A binder for this site on a Streptomyces helix-turn-helix protein faces a mixed surface. Acidic and basic side chains lie among leucines on a helical face bordered by loops, so covering the nonpolar patches also means accommodating the charges beside them. Nothing here was measured: the structures and all effects on binding are computed.

The target sequence: MGDQVWEDGDMRAEKPRSYVIEGQWPYAVLDEEAPVAAHYGQEVALRVAEAMKLRGLTQEALARRADLGQVTISRVLQGEVYPDLVTLAKLEQALRADVYPTGLYRVHE

The starting nanobody: QVQLVESGGGLVQPGRSLRLSCAASGYTSRIKWMAWYRQAPGKQRELVASISRSGYTDYADSVKGRFTISRDNGKNTVYLQMNSLKPEDTAVYYCNVGANDYWGQGTQVTVSS

Predicted starting complex, target first:
């Protein structure tokens, strides 16, 4: 065995969906110890998904409108990344929606 | 494991208002998102309005400015206030929590002269 024989896997790099304990992302229940950022990632995914339904947009159409890669949108929706400020700004402009969940920290101490 | 009970539908004249209610019970702590959908005869069910656990709301363009989704402080009841109703709003209205996990029975709204 090498120097590192014990497993602490999930403690190193935690994409938002890795905290799911029940149900299906993004409607899933997250671990009670999930960082507040994972809840922000979840709410962003929920808001983008619902906005797409309300506006009749595919991921491809949203990508063109937002000037983003379709892979970027897919990763945000699937909880594979924490979206950066540029991505959030482009999504908000394209959807004409408040994608960033202002004040969510108050619900998730 | 969530039960949804819808109410408030009916027959009204154009320009009038209705308020729909959806009471959720059972394992409600997992509810992150509640929504109203509607289905008119011969059409696909469409999302009308949604509300997140944090109180964020969004609407279909066809109802924006006329409909208001809200929820009570207990987070177990969602409402749809429908003002300035038009014949085009005639549909069965469904409450939904989660994507497709839990649905109510639907309530008929008919807007007719």
């Amino acid at each position: 065995m090498g120097d590192q024989v014990w497993e602490d896997g999930d403690m190193r790099a935690e994409k938002p969906r890795s905290y799911v304990i029940e149900g299906q992302w993004p409607y899933a229940v997250l671990d009670e110890e999930a960082p507040v950022a994972a809840h922000y990632g979840q709410e962003v995914a929920l808001r983008v998904a619902e906005a797409m339904k309300l506006r009749g947009l595919t991921q491809e159409a949203l990508a063109r409108r937002a000037d983003l890669g379709q892979v970027t949108i897919s990763r945000v929706l699937q909880g594979e990344v924490y979206p950066d400020l540029v991505t959030l700004a482009k999504l908000e402009q394209a959807l004409r929606a408040d994608v960033y969940p202002t004040g969510l920290y108050r619900v998730h101490e | 494991q969530v039960q949804l009970v819808e109410s408030g539908g009916g027959l009204v004249q154009p320009g009038r208002s209705l308020r729909l209610s959806c009471a959720a019970s059972g394992y409600t702590s997992r509810i992150k998102w509640m929504a109203w959908y509607r289905q008119a005869p011969g059409k696909q069910r469409e999302l009308v309005a949604s509300i997140s656990r944090s109180g964020y709301t969004d609407y279909a363009d066809s109802v924006k400015g006329r409909f208001t989704i809200s929820r009570d402080n207990g987070k177990n009841t969602v409402y749809l206030q429908m003002n300035s109703l038009k014949p085009e709003d005639t549909a069965v209205y469904y409450c939904n929590v989660g994507a497709n996990d839990y649905w109510g029975q639907g309530t008929q709204v008919t807007v007719s002269s």

Both chains are numbered sequentially, not by an antibody scheme. Changes are always in the nanobody, and each variant is built on and compared with the current lead, initially the starting design.

## Variant 1: R53K, Y56H, Y59D

In CDR2, Y56 rests against target R47 and D98, while R53 and Y59 only graze target V107 and L54, respectively. The calculation disfavors the variant. H56 keeps both neighbors and hydrogen-bonds to target R47, K53 finds no steady partner, and D59 remains peripheral. The smaller ring may cover less surface, though any of the changes could be responsible.

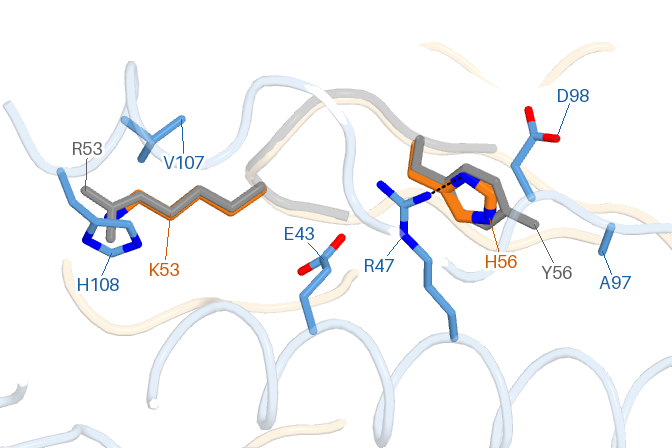
Y56H and R53K near target R47, D98 and V107, with old side chains gray, new ones orange and target residues blue. Each close-up shows one of several predicted models, with close polar atoms joined by dashes; a bond that most other predictions lack is treated as absent in the text.

## Variant 2: W33R, Y56F, D58L

W33 in CDR1 lies against target Y27, L46, R47 and E50, hydrogen-bonding to the last. Y56 contacts target R47 and D98, and D58 touches target L54 and forms a salt bridge with R55. The predicted effect is negative. R33 pairs with target E50 but approaches the like-charged K53 and leaves L46 uncovered. L58 shifts to target E50 and A51, while F56 keeps its contacts. Charge repulsion and the lost bridge are plausible costs.

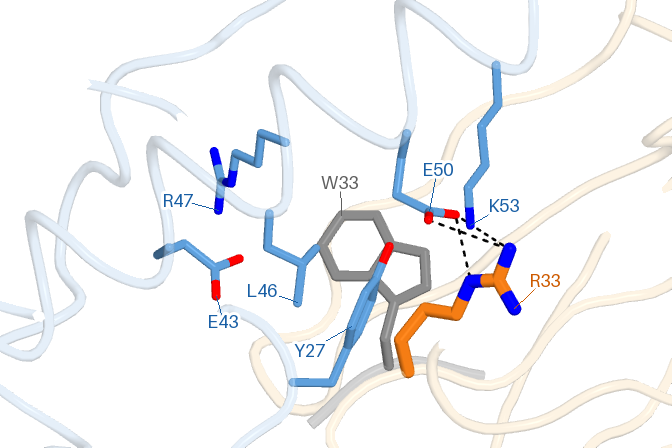
W33R among target Y27, L46, E50 and K53.

## Variant 3: R30I, G98N

R30 in CDR1 forms a salt bridge with target E22 and leans on V29; G98 in CDR3 skims target Y27. The pair is predicted to be beneficial and becomes the current lead. N98 now packs against target Y27, I30 brushes V29, and the nanobody's K32 gains a hydrogen bond to target Q42. The bridge and the hydrogen bond from the nanobody's Y27 to target E22 disappear, so better packing may outweigh these polar contacts.

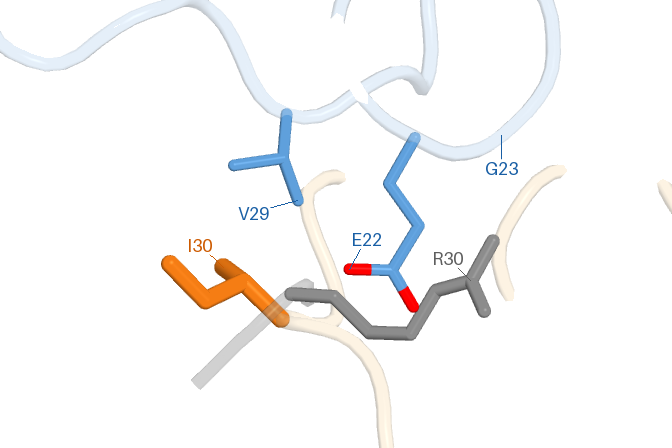
R30I beside target E22 and V29.

## Variant 4: S50R

S50 in CDR2 makes only slight contact with target E50 and L54. Arginine is predicted to be strongly deleterious. The complex cannot be modelled with confidence, so there are no new contacts to interpret. A long, charged side chain may be hard to accommodate here, even with a glutamate nearby.

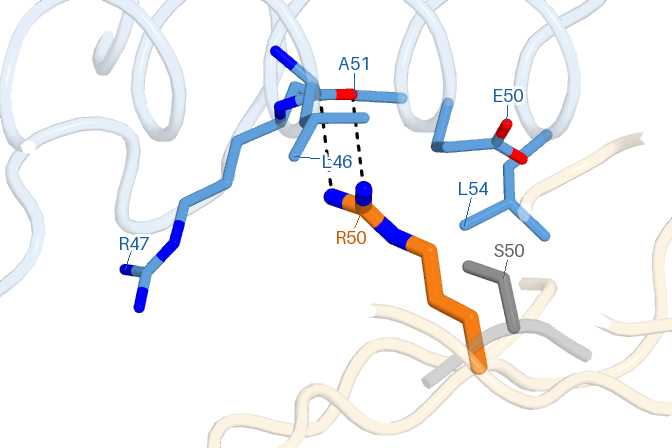
S50R near target E50 and L54.

## Variant 5: T28R, D58G, Y59R

T28 has no steady partner, D58 contacts target L54 and R55, and Y59 grazes L54. These changes are disfavored by the calculation. R28 gains a salt bridge to target E22, and the nanobody's R53 hydrogen-bonds to target Q42 and the H39 backbone. However, G58 and R59 hardly reach target L54. Losing the aspartate's packing and its bridge to target R55 may cost more than the additions return.

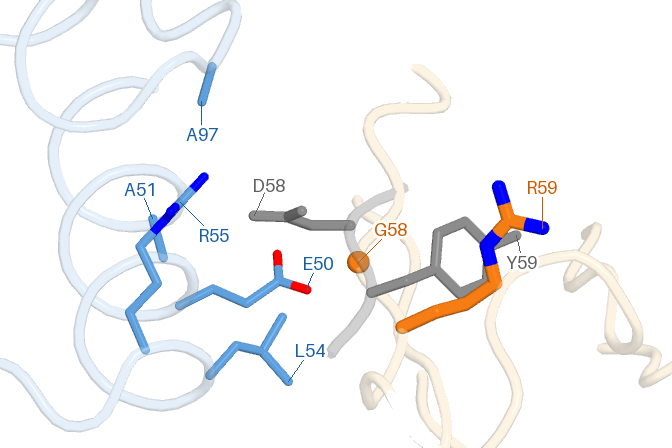
D58G and Y59R near target L54 and R55.

## Variant 6: W33V

In the current lead, W33 covers target Y27, L46 and E50 and hydrogen-bonds to E50. The predicted effect of valine is positive, and it is carried forward. V33 keeps the packing without the hydrogen bond. Meanwhile the nanobody's S50 settles against target E50, and Y56 bonds to the target's D98 backbone. Removing the bulky indole probably lets the surrounding surface seat more closely.

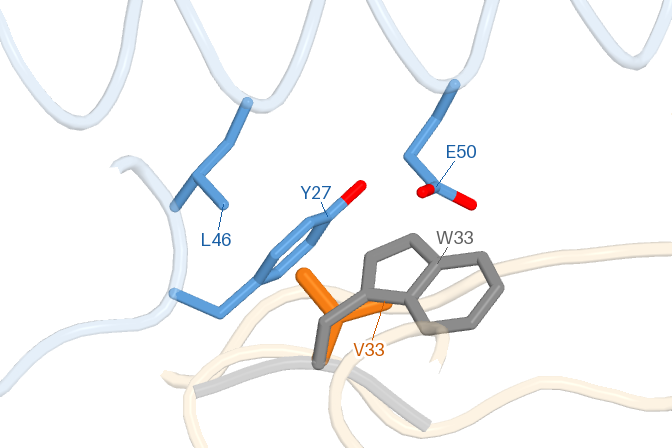
W33V facing target Y27, L46 and E50.

## Variant 7: K32Q, A99S

K32 and A99 both touch target Y27, and K32 hydrogen-bonds to target Q42. The variant is predicted to be neutral, leaving the lead unchanged. Q32 bonds instead to the target's A28 backbone and reaches L46, while S99 adds a hydrogen bond to target K53. Such bonds may earn little because they replace bonds to water.

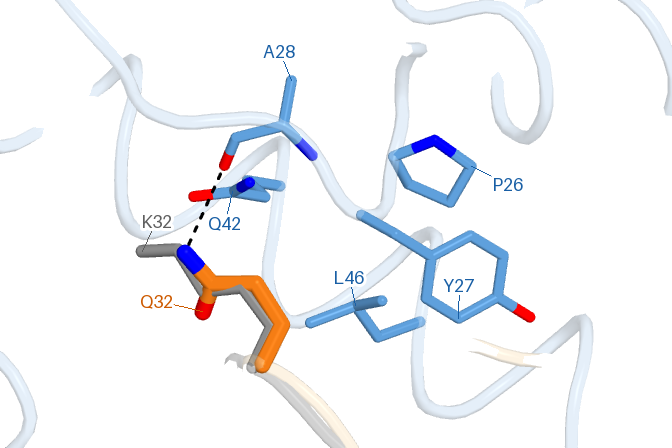
K32Q near target Y27, A28, Q42 and L46.

## Variant 8: K32Q, S52L, Y56F

K32 contacts target Y27 and Q42, and S52 hydrogen-bonds to target E43. Y56 lies on target R47 and D98, bonding to the latter's backbone. The calculation favors this combination, which becomes the current lead. L52 packs against target L46 and R47, Q32 bonds to the A28 backbone, and F56 keeps the ring contacts. The nanobody's S50 gains a hydrogen bond to target E50, while V33 leaves L46. Leucine suits this patch, since arginine's stem is also nonpolar, but its contribution is not isolated.

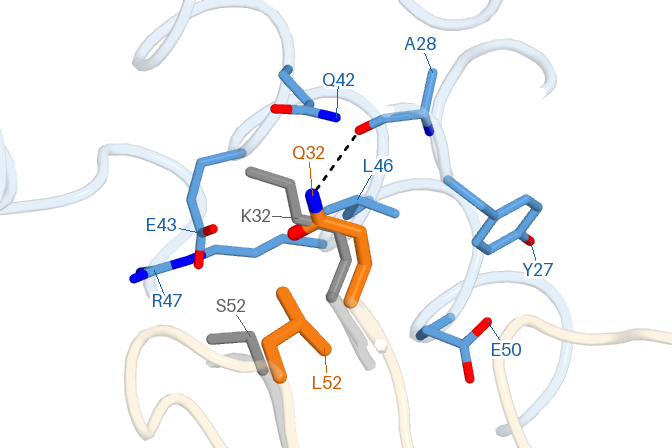
K32Q and S52L near target A28, E43, L46 and R47.

## Variant 9: S29G, F56L, Y59W

F56 spans target R47 and D98, whereas S29 and Y59 lightly touch target E22 and L54, respectively. Together the changes are predicted to be deleterious. G29 and W59 stay marginal, and L56 retains target R47 but loses D98. The missing ring is a reasonable suspect.

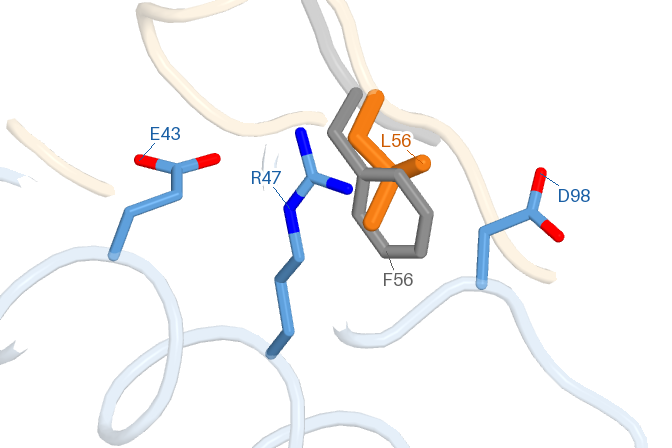
F56L beside target R47 and D98.

## Variant 10: F56Y

This change restores the hydroxyl to the ring lying on target R47 and D98. The predicted effect is negligible, so F56 stays. Y56 makes the same contacts, suggesting that the ring matters more than its hydroxyl.

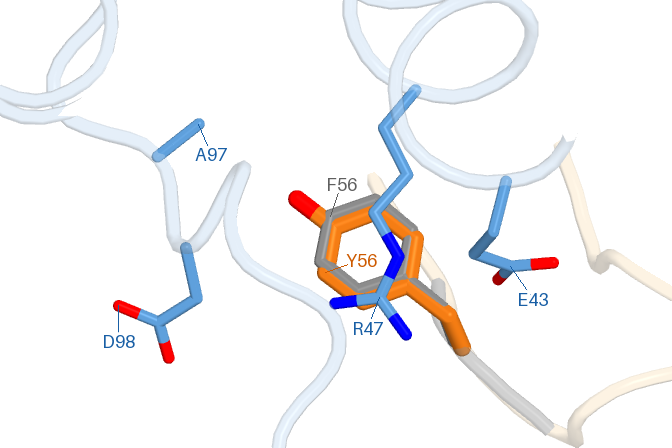
F56Y against target R47 and D98.

## Variant 11: I30F, V33I

I30 now rests on target V29, and V33 on target Y27 and E50. The calculation disfavors the pair. F30 has no steady contact, I33 keeps valine's partners, and the nanobody's Y37 gains a hydrogen bond to target K53. Phenylalanine may fit poorly or isoleucine may crowd its neighbors; the contacts do not settle which.

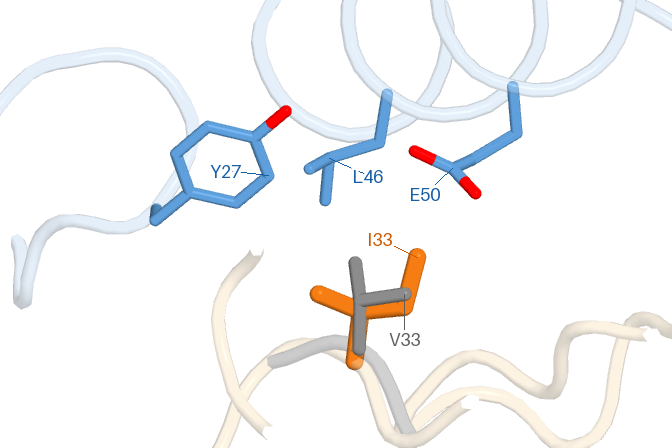
V33I near target Y27, L46 and E50.

## Variant 12: S54P, F56L

S54 hydrogen-bonds to target E43, and F56 covers target R47 and D98. The predicted effect is sharply negative. P54 touches target E43 and L104 but cannot donate a hydrogen bond, and L56 again loses D98. Proline may also distort CDR2, compounding the loss of the ring.

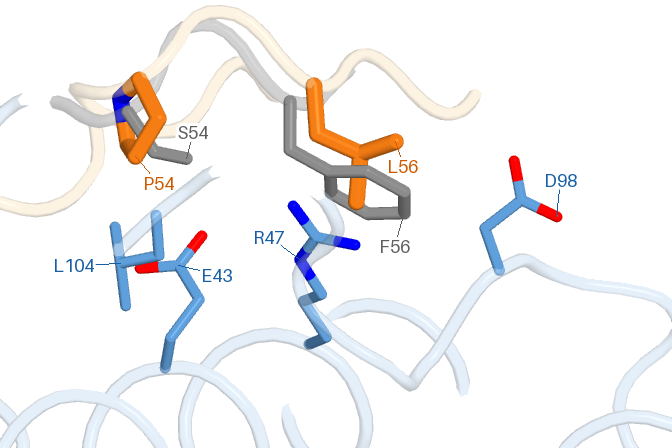
S54P and F56L near target E43, R47, D98 and L104.

## Variant 13: I30S, V33L

I30 contacts target V29, while V33 contacts target Y27 and E50. This pair is predicted to be neutral and is not kept. L33 preserves valine's contacts and S30 has none that persist. Unless the changes offset each other, packing on target V29 seems dispensable.

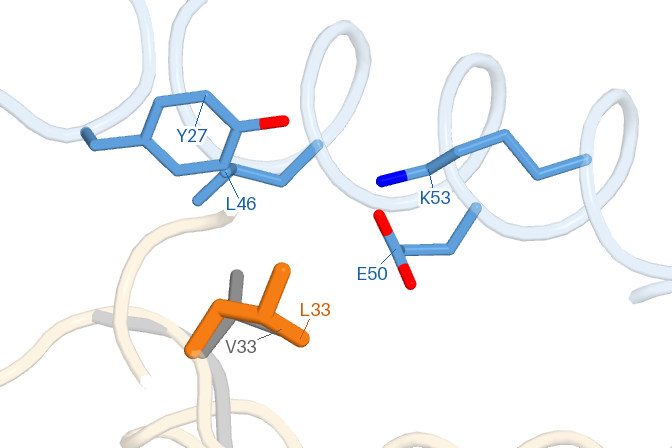
V33L beside target Y27 and E50.

## Variant 14: Y59L

Y59 sits at the rim, just reaching target L54. The calculation shows no preference, and tyrosine stays. L59 is equally distant, so there is probably little interaction to gain or lose.

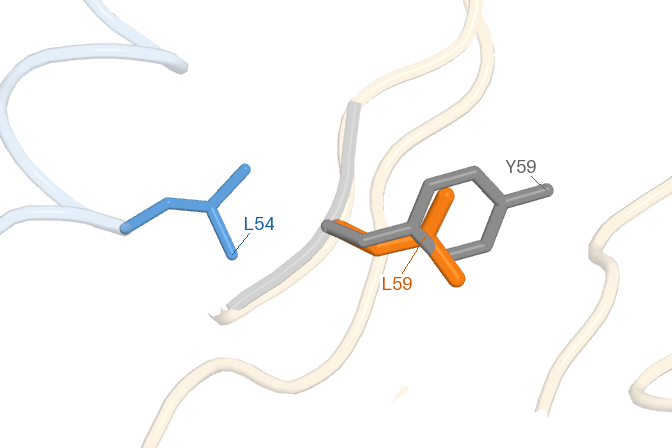
Y59L near target L54.

## Variant 15: Q32K, V33L

Q32 bonds to the target's A28 backbone and touches its Y27; V33 lies on target Y27 and E50. The predicted effect is neutral, and the lead stands. K32 returns to target Q42, L33 keeps the same partners, and I30 slips off target V29. The alternative hydrogen bonds at position 32 appear roughly interchangeable.

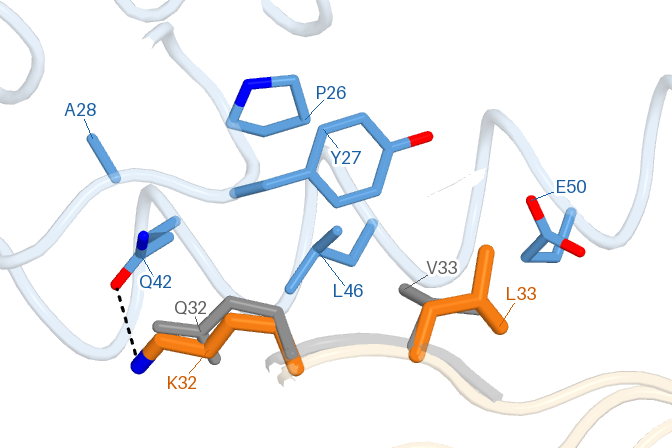
Q32K and V33L near target Y27, A28, Q42 and E50.

## Variant 16: S29G, S50Y

S29 skims target E22, and S50 both touches and hydrogen-bonds to target E50. The variant is neither favored nor disfavored and is set aside. G29 remains marginal. Y50 trades the hydrogen bond for packing on target L54, while L52 loses target R47. Since a tyrosine fits, arginine's earlier predicted penalty probably reflects charge or shape more than size alone.

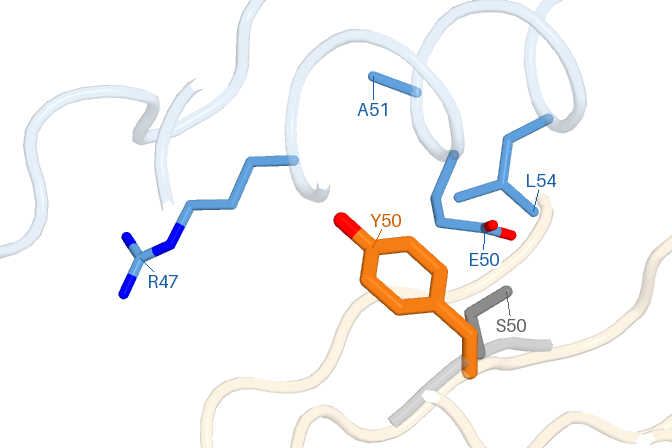
S50Y beside target E50 and L54.

## Variant 17: L52D, Y59D

L52 covers target L46 and R47, and Y59 grazes target L54. The pair is predicted to be highly deleterious. D52 forms a salt bridge with target R47 but sits near the like-charged E43. The nanobody's S54 switches its hydrogen bond from target E43 to R47, and S50 loses its bond to E50. With D59 still peripheral, the likelier cause is a carboxylate replacing nonpolar packing beside another acid.

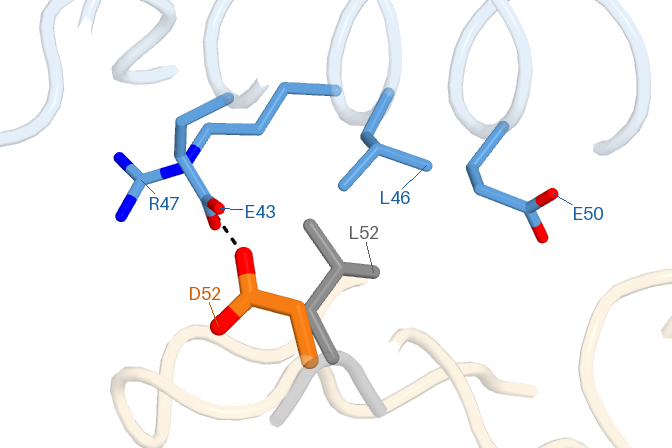
L52D among target E43, L46 and R47.

## Variant 18: Y59F

This change removes the hydroxyl from Y59, which scarcely meets target L54. It is predicted to be neutral and is not adopted. F59 makes the same faint contact, consistent with a minor role at the interface.

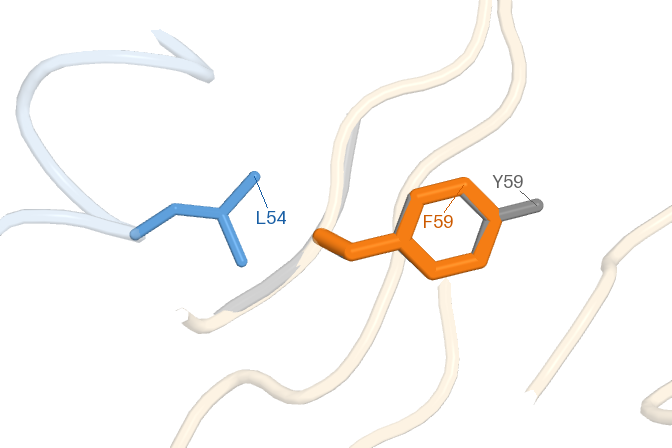
Y59F near target L54.

## What the target wants

The best design overall is variant 8, carrying R30I, K32Q, W33V, S52L, Y56F and G98N. Its interface is modelled with confidence, and it is predicted to be far better than the starting design.

Its sequence: QVQLVESGGGLVQPGRSLRLSCAASGYTSIIQVMAWYRQAPGKQRELVASILRSGFTDYADSVKGRFTISRDNGKNTVYLQMNSLKPEDTAVYYCNVNANDYWGQGTQVTVSS

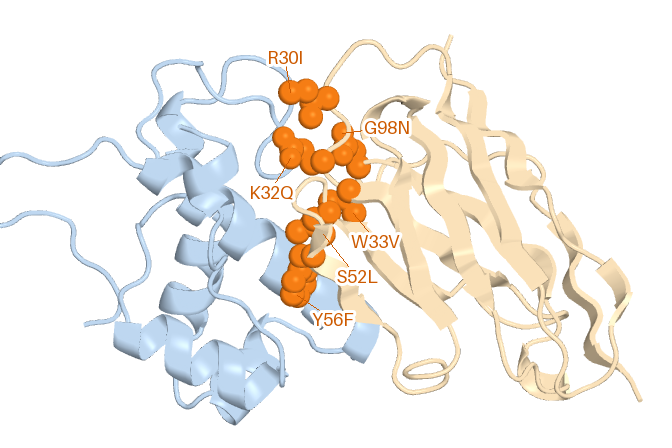
The final complex, with the target pale blue, the nanobody pale orange and the side chains that differ from the start as orange spheres.

The predictions favor close, largely uncharged packing along the target's helix. That means a modest aliphatic side chain at nanobody position 33 against target Y27 and E50, leucine at 52 over target L46 and R47, and phenylalanine or tyrosine at 56 across target R47 and D98. The nanobody's Q32, N98 and A99 also gather on target Y27, and its framework L47, never varied, rests on target K53 and L54.

Among polar contacts, the predictions favor keeping S54 bonded to target E43 and D58 paired with target R55, although neither was changed alone. Position 50 accepts serine or, apparently, tyrosine; 32 takes glutamine or lysine; and 59 tolerates leucine or phenylalanine.

The calculation argues against arginine at 50 and, less directly because other changes came with them, arginine at 33, aspartate at 52, proline at 54 and leucine at 56. On a surface where opposite charges lie so close together, a new salt bridge is not enough to earn a predicted gain.